A minibinder against an archaeal purine nucleoside phosphoramidase

The target, a purine nucleoside phosphoramidase from Archaea: MDCVLCKVARGEIPSRKIYEDEYCIGILDLAPCAPGHCLVVPKGHVEKFYDLPDAEITRLFAAAKKVALMIKNAYSPDHVCMFIRGGRLPHLHVALFPSTEGDGVSGFPQSNYPKQTVDLEESAKRLHRGGSEEDFPRGTLR

The starting design, a 77-residue minibinder: MSEIERLAEGVESPEDAERFLREVFEKAGVDPDSMLEAMEKMTKEDIIQLGLDHSDEPEEALEIVADAFEEIRKARQ

Structure prediction before any mutation:
């Protein structure tokens, strides 16, 4: 696959790399929301984290933890925030950035979702229909 | 008309193109020096892909950004 993040991971497009292991790289975000805002990017082309085998998810989050510790040690923030920002670029990247109270970094990104009351019972029913129909161990249904 | 389209009005020289790109990137919260450095190794499609990830701008507006960089690249040849 020849997307822009694949090229970055192969070193064909320059980046400010702060971490690398066999599976992924950590780079500075070019549009940071805070100093030290990083991306952890798998070297293989994959779009959604839920399309990864569990072992690869584990490696990705282990790398994200190492980068989070680099951010923690460099900036001493109250938190290191992590999220997977969806976008129109089909290559998985995990955002990590420091956040300290009063810094103006809001919790979640802005959303244009229509404001409306959500029927939580209907939501739960829909999620359960999308999941496995396998029996739960009998003790878990109580 | 998008803000990118308005800013692009009157771009006639490589110097205008660089000024335009820097303003677009600054308004988007992007470090202009780092982005211009990275764009040296990007195709037009790479630039458009990156813009799609960072904004809700239509592809047509992102093509204007890519074309402006191409004018800078041509002037350096």
């Amino acid at each position: 696959m020849d997307c822009v993040l694949c090229k970055v991971a192969r070193g064909e497009i320059p980046s400010r790399k702060i971490y690398e292991d066999e599976y992924c790289i950590g780079i500075l975000d070019l549009a940071p929301c805070a100093p030290g805002h990083c991306l952890v990017v798998p070297k293989g082309h994959v779009e959604k984290f839920y399309d990864l085998p569990d072992a690869e998810i584990t490696r990705l989050f282990a790398a994200a933890k190492k980068v989070a510790l680099m951010i923690k040690n460099a900036y001493s923030p109250d938190h290191v925030c992590m999220f997977i920002r969806g976008g129109r670029l089909p290559h998985l990247h995990v955002a990590l950035f420091p956040s300290t109270e009063g810094d103006g970094v809001s919790g979640f990104p802005q959303s244009n979702y229509p404001k409306q009351t959500v029927d939580l019972e209907e939501s739960a029913k829909r999620l359960h229909r999308g999941g496995s129909e396998e029996d739960f161990p009998r003790g878990t249904l109580r | 008309m998008s803000e990118i389209e308005r800013l692009a009005e009157g771009v006639e020289s490589p110097e205008d193109a660089e000024r335009f790109l820097r303003e677009v990137f600054e308004k988007a919260g992007v470090d202009p020096d780092s982005m211009l450095e990275a764009m040296e190794k990007m195709t037009k499609e790479d630039i458009i892909q990156l813009g799609l990830d960072h904004s809700d701008e239509p592809e047509e507006a992102l093509e204007i950004v890519a074309d402006a960089f191409e004018e800078i690249r041509k002037a350096r040849q």

The site is mostly loops. The target presents hydrophobic side chains at Val4, Ile13, Pro14, Leu30 and Leu89, with His93 alongside and positive charges at Lys7, Arg85 and Arg88. The binder meets them with helices 3 and 4 and the adjoining loops. All structures and effects on binding here are computed, not measured. Every swap is in the binder, and the baseline is the best design so far.

1. The first variant has alanine in place of Gly29, tyrosine in place of Asp31, glutamate in place of Asp53 and leucine in place of Glu57. Gly29 grazes the target, Asp31 and Glu57 make backbone hydrogen bonds to target Leu30 and Arg88, and Asp53 hydrogen-bonds to target His93. Due to these swaps, the predicted interaction is undermined. No reliable pose emerges, so the cause stays open.

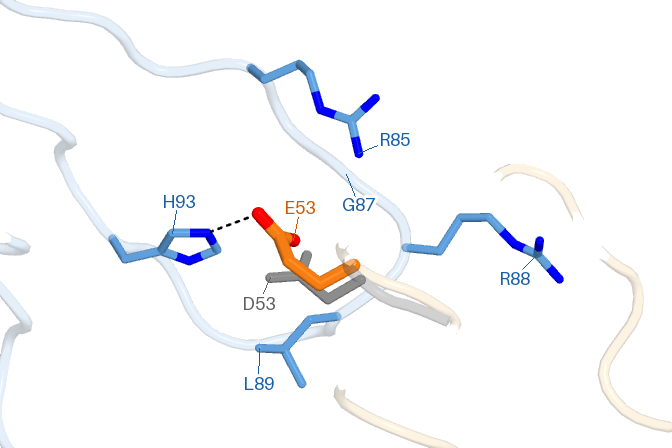
Glutamate (orange) in place of Asp53 (gray), with target Arg88, Leu89 and His93 in blue. Only one of the repeated predictions is pictured each time, with dashes for its possible hydrogen bonds; the text counts only contacts that most of the models share.

2. Next come tyrosine in place of both Val30 and Asp46, glutamate in place of Leu52 and isoleucine in place of Asp53. The old residues meet target Ala31, Lys7, Arg88 and His93, respectively. Against the baseline, the set lowers predicted affinity. The binder cannot be placed confidently; losing the salt bridge from Asp46 to target Lys7 may contribute.

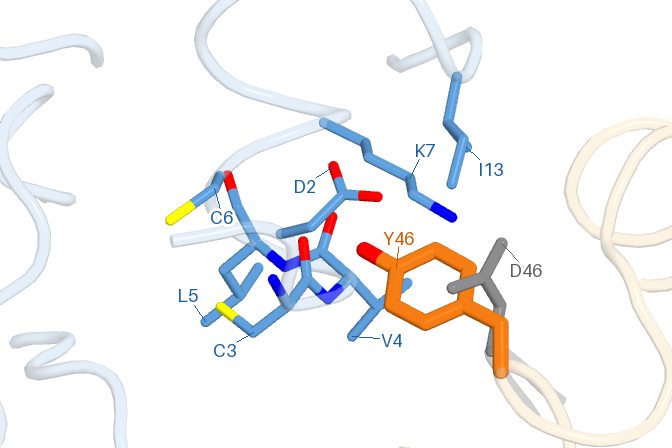
Tyrosine in place of Asp46, overlaid on the earlier pose, with target Val4, Lys7 and Ile13.

3. This variant has serine in place of Ala38, methionine in place of Leu52, tryptophan in place of Asp53 and glutamate in place of Asp56. Ala38 brushes target Ile13 and Pro14, while the others lie along target Arg88, Leu89 and His93. When you put these in, predicted affinity roughly holds, and the baseline stays. Trp53 reaches target Leu5 and Leu39, and Glu56 pairs with target Arg85, but packing lost by binder Lys41 and Asp46 may offset this.

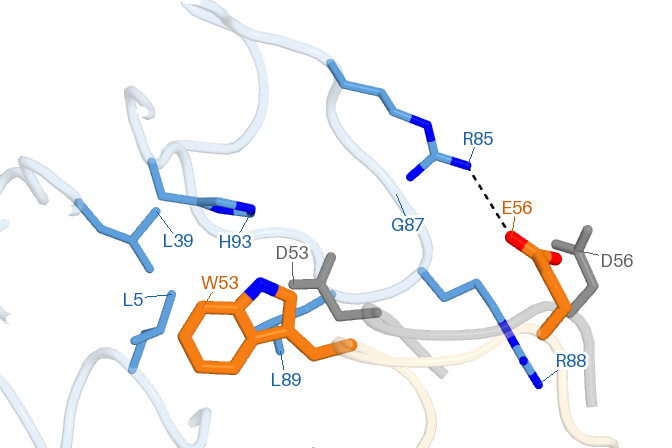
Tryptophan in place of Asp53 and glutamate in place of Asp56, with target Leu5, Leu39, Arg85 and His93.

4. Tyrosine goes in place of Lys41, which rests on target Ile13 and Pro14 from helix 3. The modelled interaction keeps about the strength of the baseline, and the swap is not adopted. The ring covers the same residues, apparently adding little to what lysine's aliphatic stem provides.

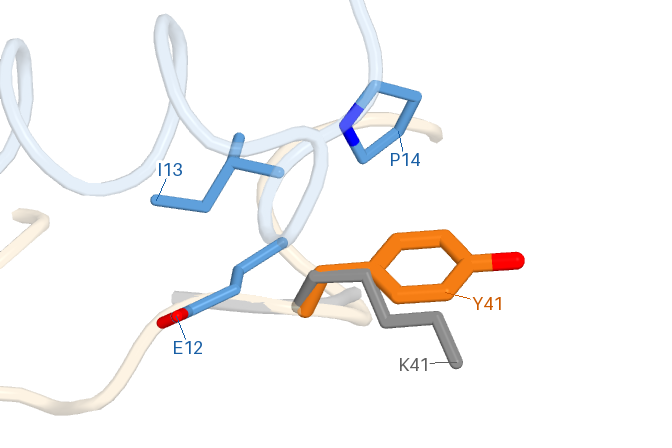
Tyrosine in place of Lys41, with target Glu12, Ile13 and Pro14.

5. Helix 4 takes glutamate in place of Gln49, tyrosine in place of Leu52 and leucine in place of Asp53. Gln49 touches target Cys3 and hydrogen-bonds to the Val4 backbone, Leu52 lies on target Arg88, and Asp53 meets target Leu89 and His93. Due to these swaps, the predicted interaction is greatly reinforced, giving a new baseline. Glu49 keeps the hydrogen bond and adds packing on target Val4 and Leu89, Tyr52 lies against target Arg88, and Leu53 nestles among target Leu5, Leu39, Leu89 and His93. Binder His54 also engages target Asp29 and Leu30. Leucine plausibly suits that greasy pocket better than a carboxylate, though no swap can be credited alone.

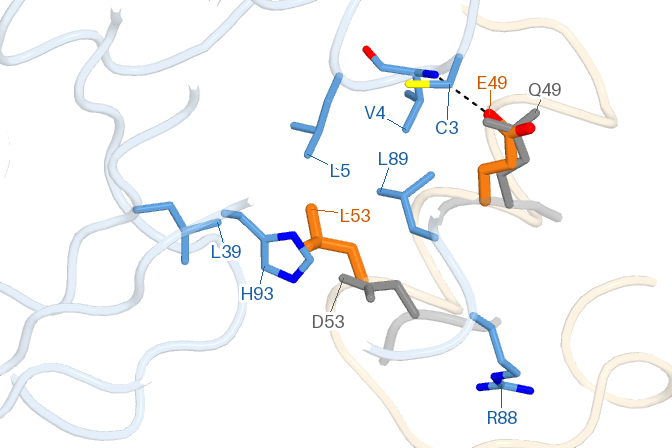
Leucine in place of Asp53 and glutamate in place of Gln49, with target Val4, Leu5, Leu39, Leu89 and His93.

6. Tryptophan goes in place of Asp46, which touches target Val4 and Ile13 and pairs with Lys7. Relative to the baseline, this sharply lowers predicted affinity. The pose becomes uncertain, probably because the indole is bulky and cannot form the salt bridge.

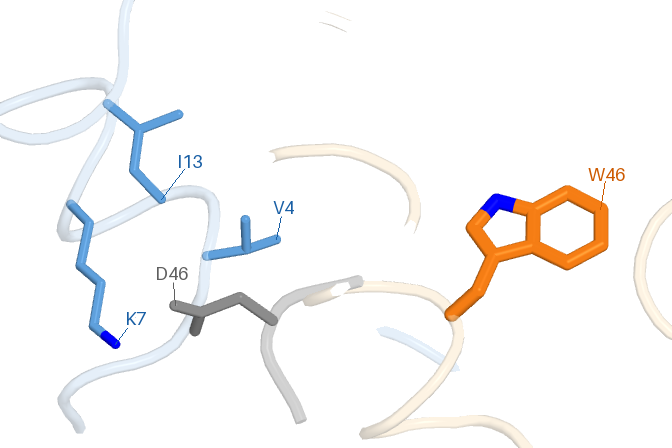
Tryptophan in place of Asp46, overlaid on the earlier pose, with target Val4, Lys7 and Ile13.

7. Here we have asparagine in place of Asp46, aspartate in place of Glu49, tryptophan in place of Glu57 and methionine in place of Pro58. The first two hold target Lys7 and the Val4 backbone; the others adjoin target Arg88. When you put these in, predicted affinity falls steeply. The binder shifts, with Trp57 on target Ala31 and Val30 near target Pro14. The salt bridge at 46 and hydrogen bond at 49 vanish, suggesting that charge and reach matter there.

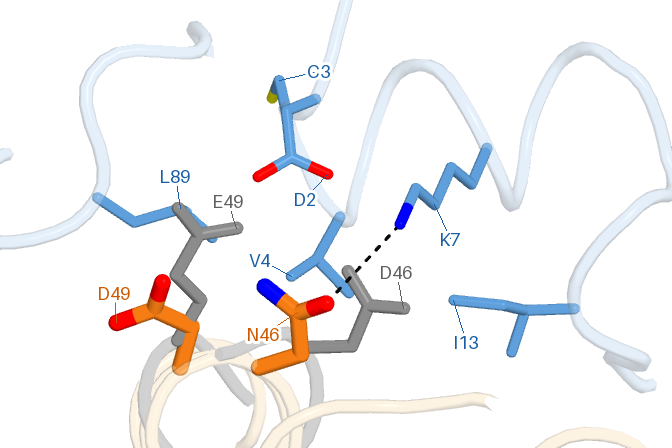
Aspartate in place of Glu49 and asparagine in place of Asp46, with target Val4, Lys7 and Leu89.

8. This variant puts methionine in place of Leu50, alanine in place of Pro58 and phenylalanine in place of Leu62. Leu50 skims target Val4 and Leu30, and the others skim target Arg88. The modelled interaction loses much strength against the baseline. Met50 now lies on target Leu30, but binder Val30, Glu49 and Leu53 shed contacts, so the replaced residues may help seat their neighbours.

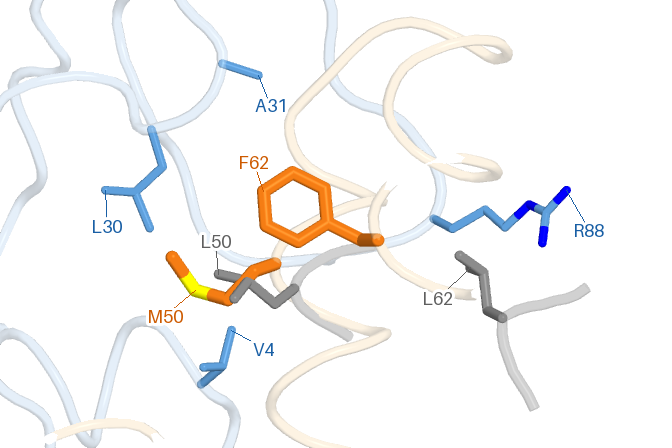
Methionine in place of Leu50 and phenylalanine in place of Leu62, with target Val4, Leu30 and Arg88.

9. Leucine goes in place of Ala38, methionine in place of Tyr52 and glutamate in place of Leu53. These sit, respectively, just off target Pro14, on target Arg88 and in the leucine-lined pocket. Due to the swaps, the predicted interaction is undermined. Leu38 gains packing on target Ile13, Pro14 and Leu30. Glu53 hydrogen-bonds to target His93 but gives up Leu5 and Leu39, consistent with a pocket that disfavours charge.

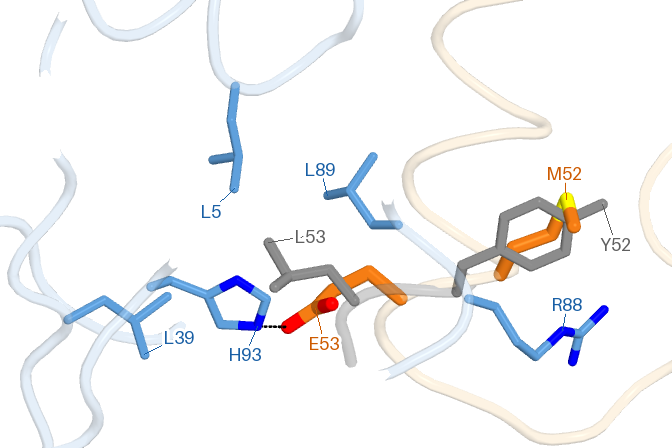
Glutamate in place of Leu53 and methionine in place of Tyr52, with target Leu5, Leu39, Arg88 and His93.

10. Next are leucine in place of Gly29, glutamate in place of Gly51 and asparagine in place of His54. The glycines hardly reach the target, whereas His54 hydrogen-bonds to its Asp29 and touches its Leu30 and Ala31. Against the baseline, the set greatly lowers predicted affinity. With no dependable pose, crowding at the glycine positions and loss of the histidine's contacts are both possible causes.

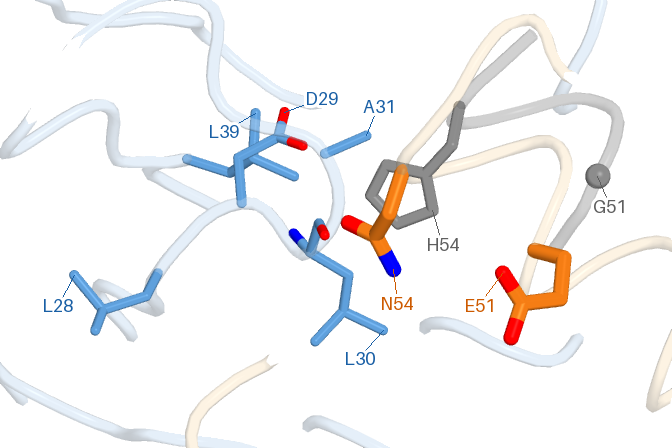
Asparagine in place of His54 and glutamate in place of Gly51, with target Asp29, Leu30 and Ala31.

11. This variant has isoleucine in place of Thr43, asparagine in place of Glu49, glycine in place of Leu50 and methionine in place of Leu62. Only Glu49 has substantial contacts, with target Cys3, Val4 and Leu89. When you put these in, predicted affinity falls sharply. The pose is unresolved; asparagine may be too short, and glycine may loosen helix 4.

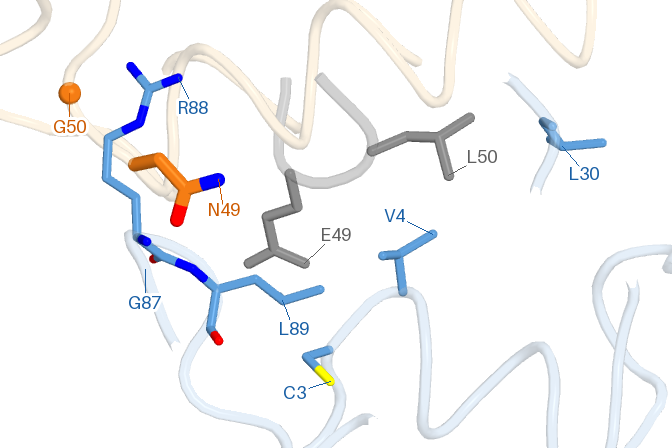
Asparagine in place of Glu49 and glycine in place of Leu50, overlaid on the earlier pose, with target Cys3, Val4, Leu30 and Leu89.

12. Tyrosine again goes in place of Lys41, which in this baseline rests only on target Pro14. The modelled interaction gains strength, and the variant becomes the baseline. Tyr41 covers target Ile13 as well, and binder Val30 picks up target Leu30. Unlike in variant 4, the ring supplies a missing contact, which may explain the difference.

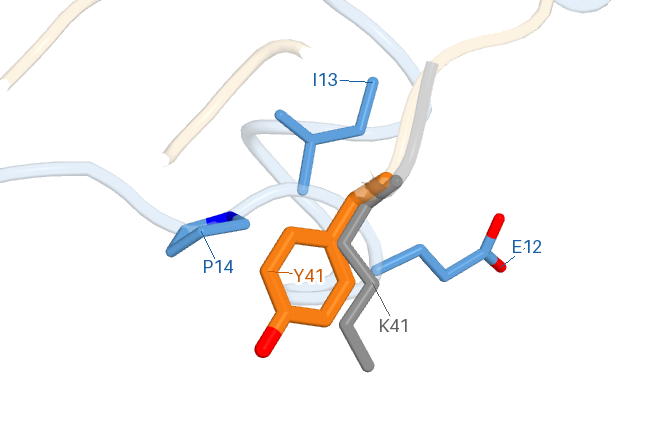
Tyrosine in place of Lys41, beside target Glu12, Ile13 and Pro14.

13. Valine goes in place of Ala38, glutamine in place of both Glu49 and Pro58, and proline in place of Leu53. Ala38 and Pro58 are peripheral, while Glu49 holds target Val4 and Leu53 fills the pocket. Due to these swaps, the predicted interaction is severely undermined. Gln49 keeps the hydrogen bond, but Pro53 makes no lasting contact, and binder Ser55 loses its bond to target Arg88. Proline probably both empties the pocket and distorts the helix.

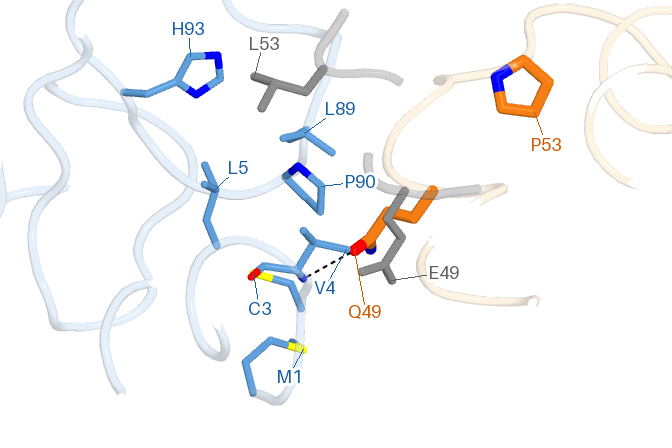
Glutamine in place of Glu49 and proline in place of Leu53, with target Val4, Leu5, Leu89 and His93.

14. Tryptophan goes in place of Ala28, a helix 2 residue that grazes target Ala31. Compared with the baseline, this lowers predicted affinity. Trp28 still only grazes it, while binder Met42 gains target Val4 and Leu53 loses target Leu39. These contacts do not clearly explain the drop.

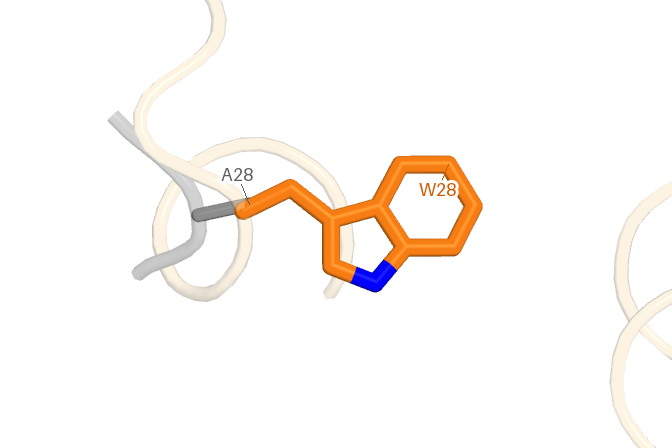
Tryptophan in place of Ala28, with no target residue close enough to draw.

15. Glycine goes in place of Asp56, a loop residue salt-bridged to target Arg85. When you put it in, predicted affinity falls. Gly56 merely brushes target Arg88, so the lost charge pair is the likely cost, perhaps along with a floppier loop.

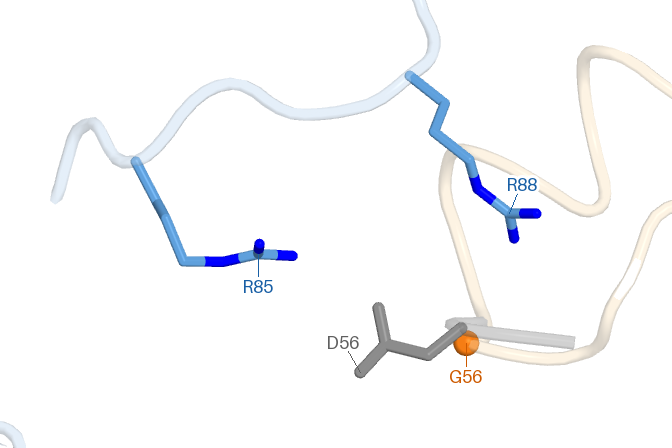
Glycine in place of Asp56, with target Arg85 and Arg88.

16. This variant has methionine in place of Phe25, tryptophan in place of Ala28, leucine in place of Ala38 and aspartate in place of Thr43. Phe25 has no persistent target contact, and the others skim target Ala31, Pro14 and Lys7, respectively. The modelled interaction gains strength, and all four swaps enter the baseline. Leu38 settles on target Pro14 and Leu30, and Asp43 forms a salt bridge with target Lys7, although contacts with target Arg16, Ala31 and Leu39 lapse. Met25 and Trp28 add no contacts, so Leu38 and Asp43 are the likelier contributors, though neither is isolated.

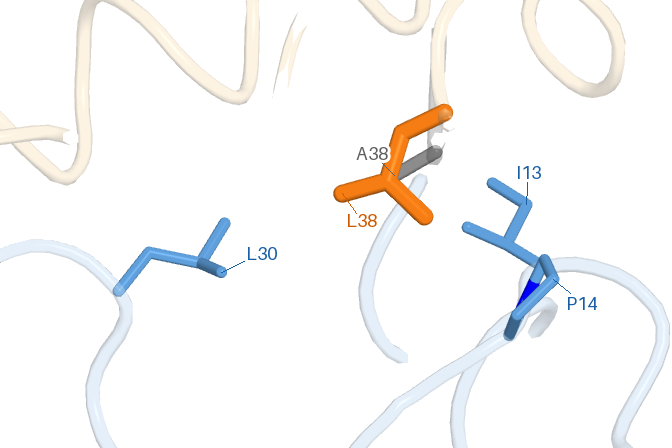
Leucine in place of Ala38, with target Ile13, Pro14 and Leu30.

17. Phenylalanine goes in place of both Trp28 and Tyr52, lysine in place of Tyr41 and valine in place of Glu49. Trp28 is marginal, but Tyr52 lies on target Arg88, Tyr41 on target Ile13 and Pro14, and Glu49 on target Val4. Due to these swaps, the predicted interaction is badly undermined. No trustworthy pose remains; valine's inability to supply the side-chain hydrogen bond is one plausible factor.

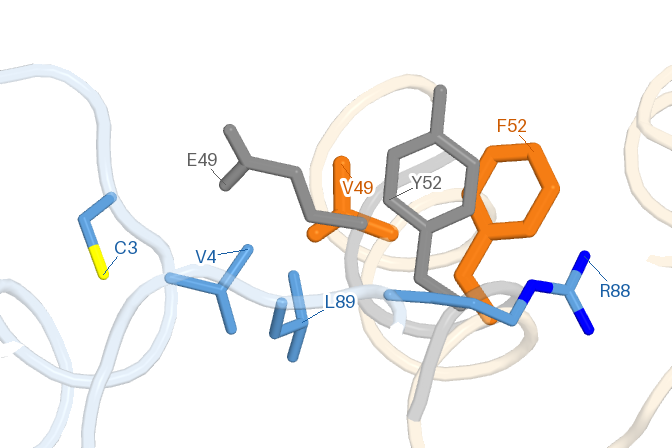
Valine in place of Glu49 and phenylalanine in place of Tyr52, with target Cys3, Val4, Arg88 and Leu89.

18. The loops take methionine in place of Gly29, glutamate in place of Asp43 and glutamine in place of Ser55. Gly29 skirts target Leu30 to Pro32, Asp43 pairs with target Lys7, and the Ser55 backbone bonds to target Arg88. Against the baseline, the set greatly lowers predicted affinity. The placement is uncertain, but every swap adds bulk, which these loops may not accommodate.

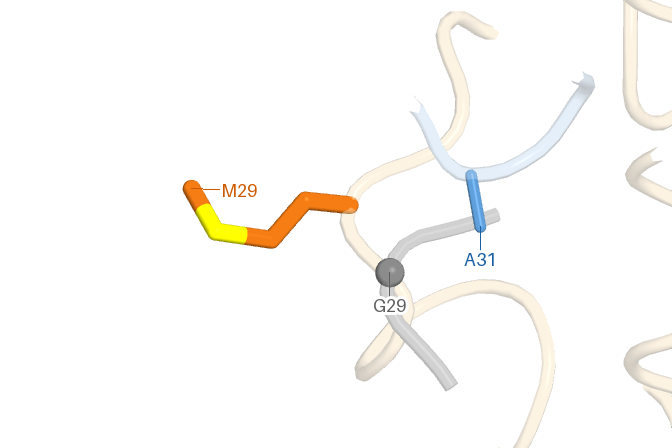
Methionine in place of Gly29, overlaid on the earlier pose, with target Ala31.

19. Tyrosine goes in place of Asp46, which touches target Val4 and pairs with target Lys7. When you put it in, predicted affinity falls steeply. As with tryptophan, no convincing pose forms, suggesting that binder Asp43 cannot compensate for an aromatic ring replacing this acid.

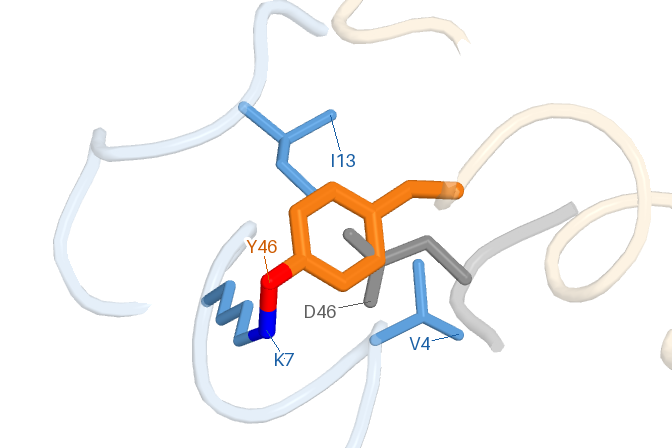
Tyrosine in place of Asp46, with target Val4, Lys7 and Ile13.

The best design is variant 16, which also carries the swaps of variants 5 and 12 and is predicted, with a confidently modelled interface, to bind far better than the start: MSEIERLAEGVESPEDAERFLREVMEKWGVDPDSMLELMEYMDKEDIIELGYLHSDEPEEALEIVADAFEEIRKARQ

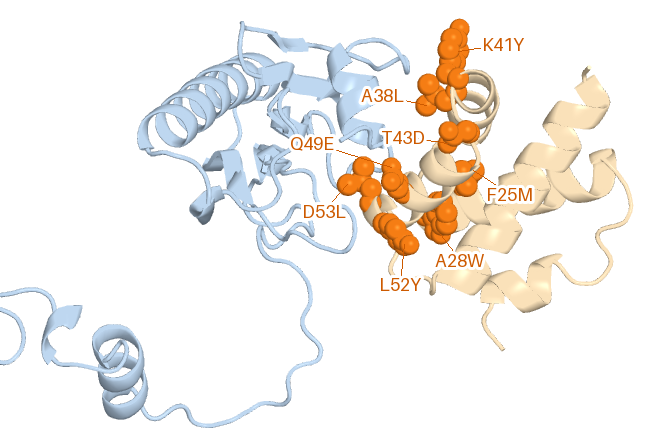
The final complex, with the target pale blue, the binder pale orange and side chains that differ from the start as orange spheres.

The predictions favour a binder anchored by helix 4. They prefer aspartate at 46 against target Lys7, and at 49 a polar side chain long enough to hydrogen-bond to the target Val4 backbone, as glutamate and glutamine do. Leucine at 53 suits the pocket by target Leu89 and His93, and tyrosine at 52 lies along target Arg88, though their benefit is seen only together with Glu49.

Around this core, the predictions favour hydrophobic cover for target Ile13, Pro14 and Leu30, supplied by binder Leu38 and Tyr41 with help from Val30, Met42, Leu50 and His54. Aspartates at binder positions 43 and 56 answer target Lys7 and Arg85, while the backbone at 55 and 57 holds target Arg88.

Single swaps argue most clearly against aromatic residues at 46 and glycine at 56. Combined swaps suggest also avoiding short side chains at 49, acids or proline at 53, and added bulk at Gly29.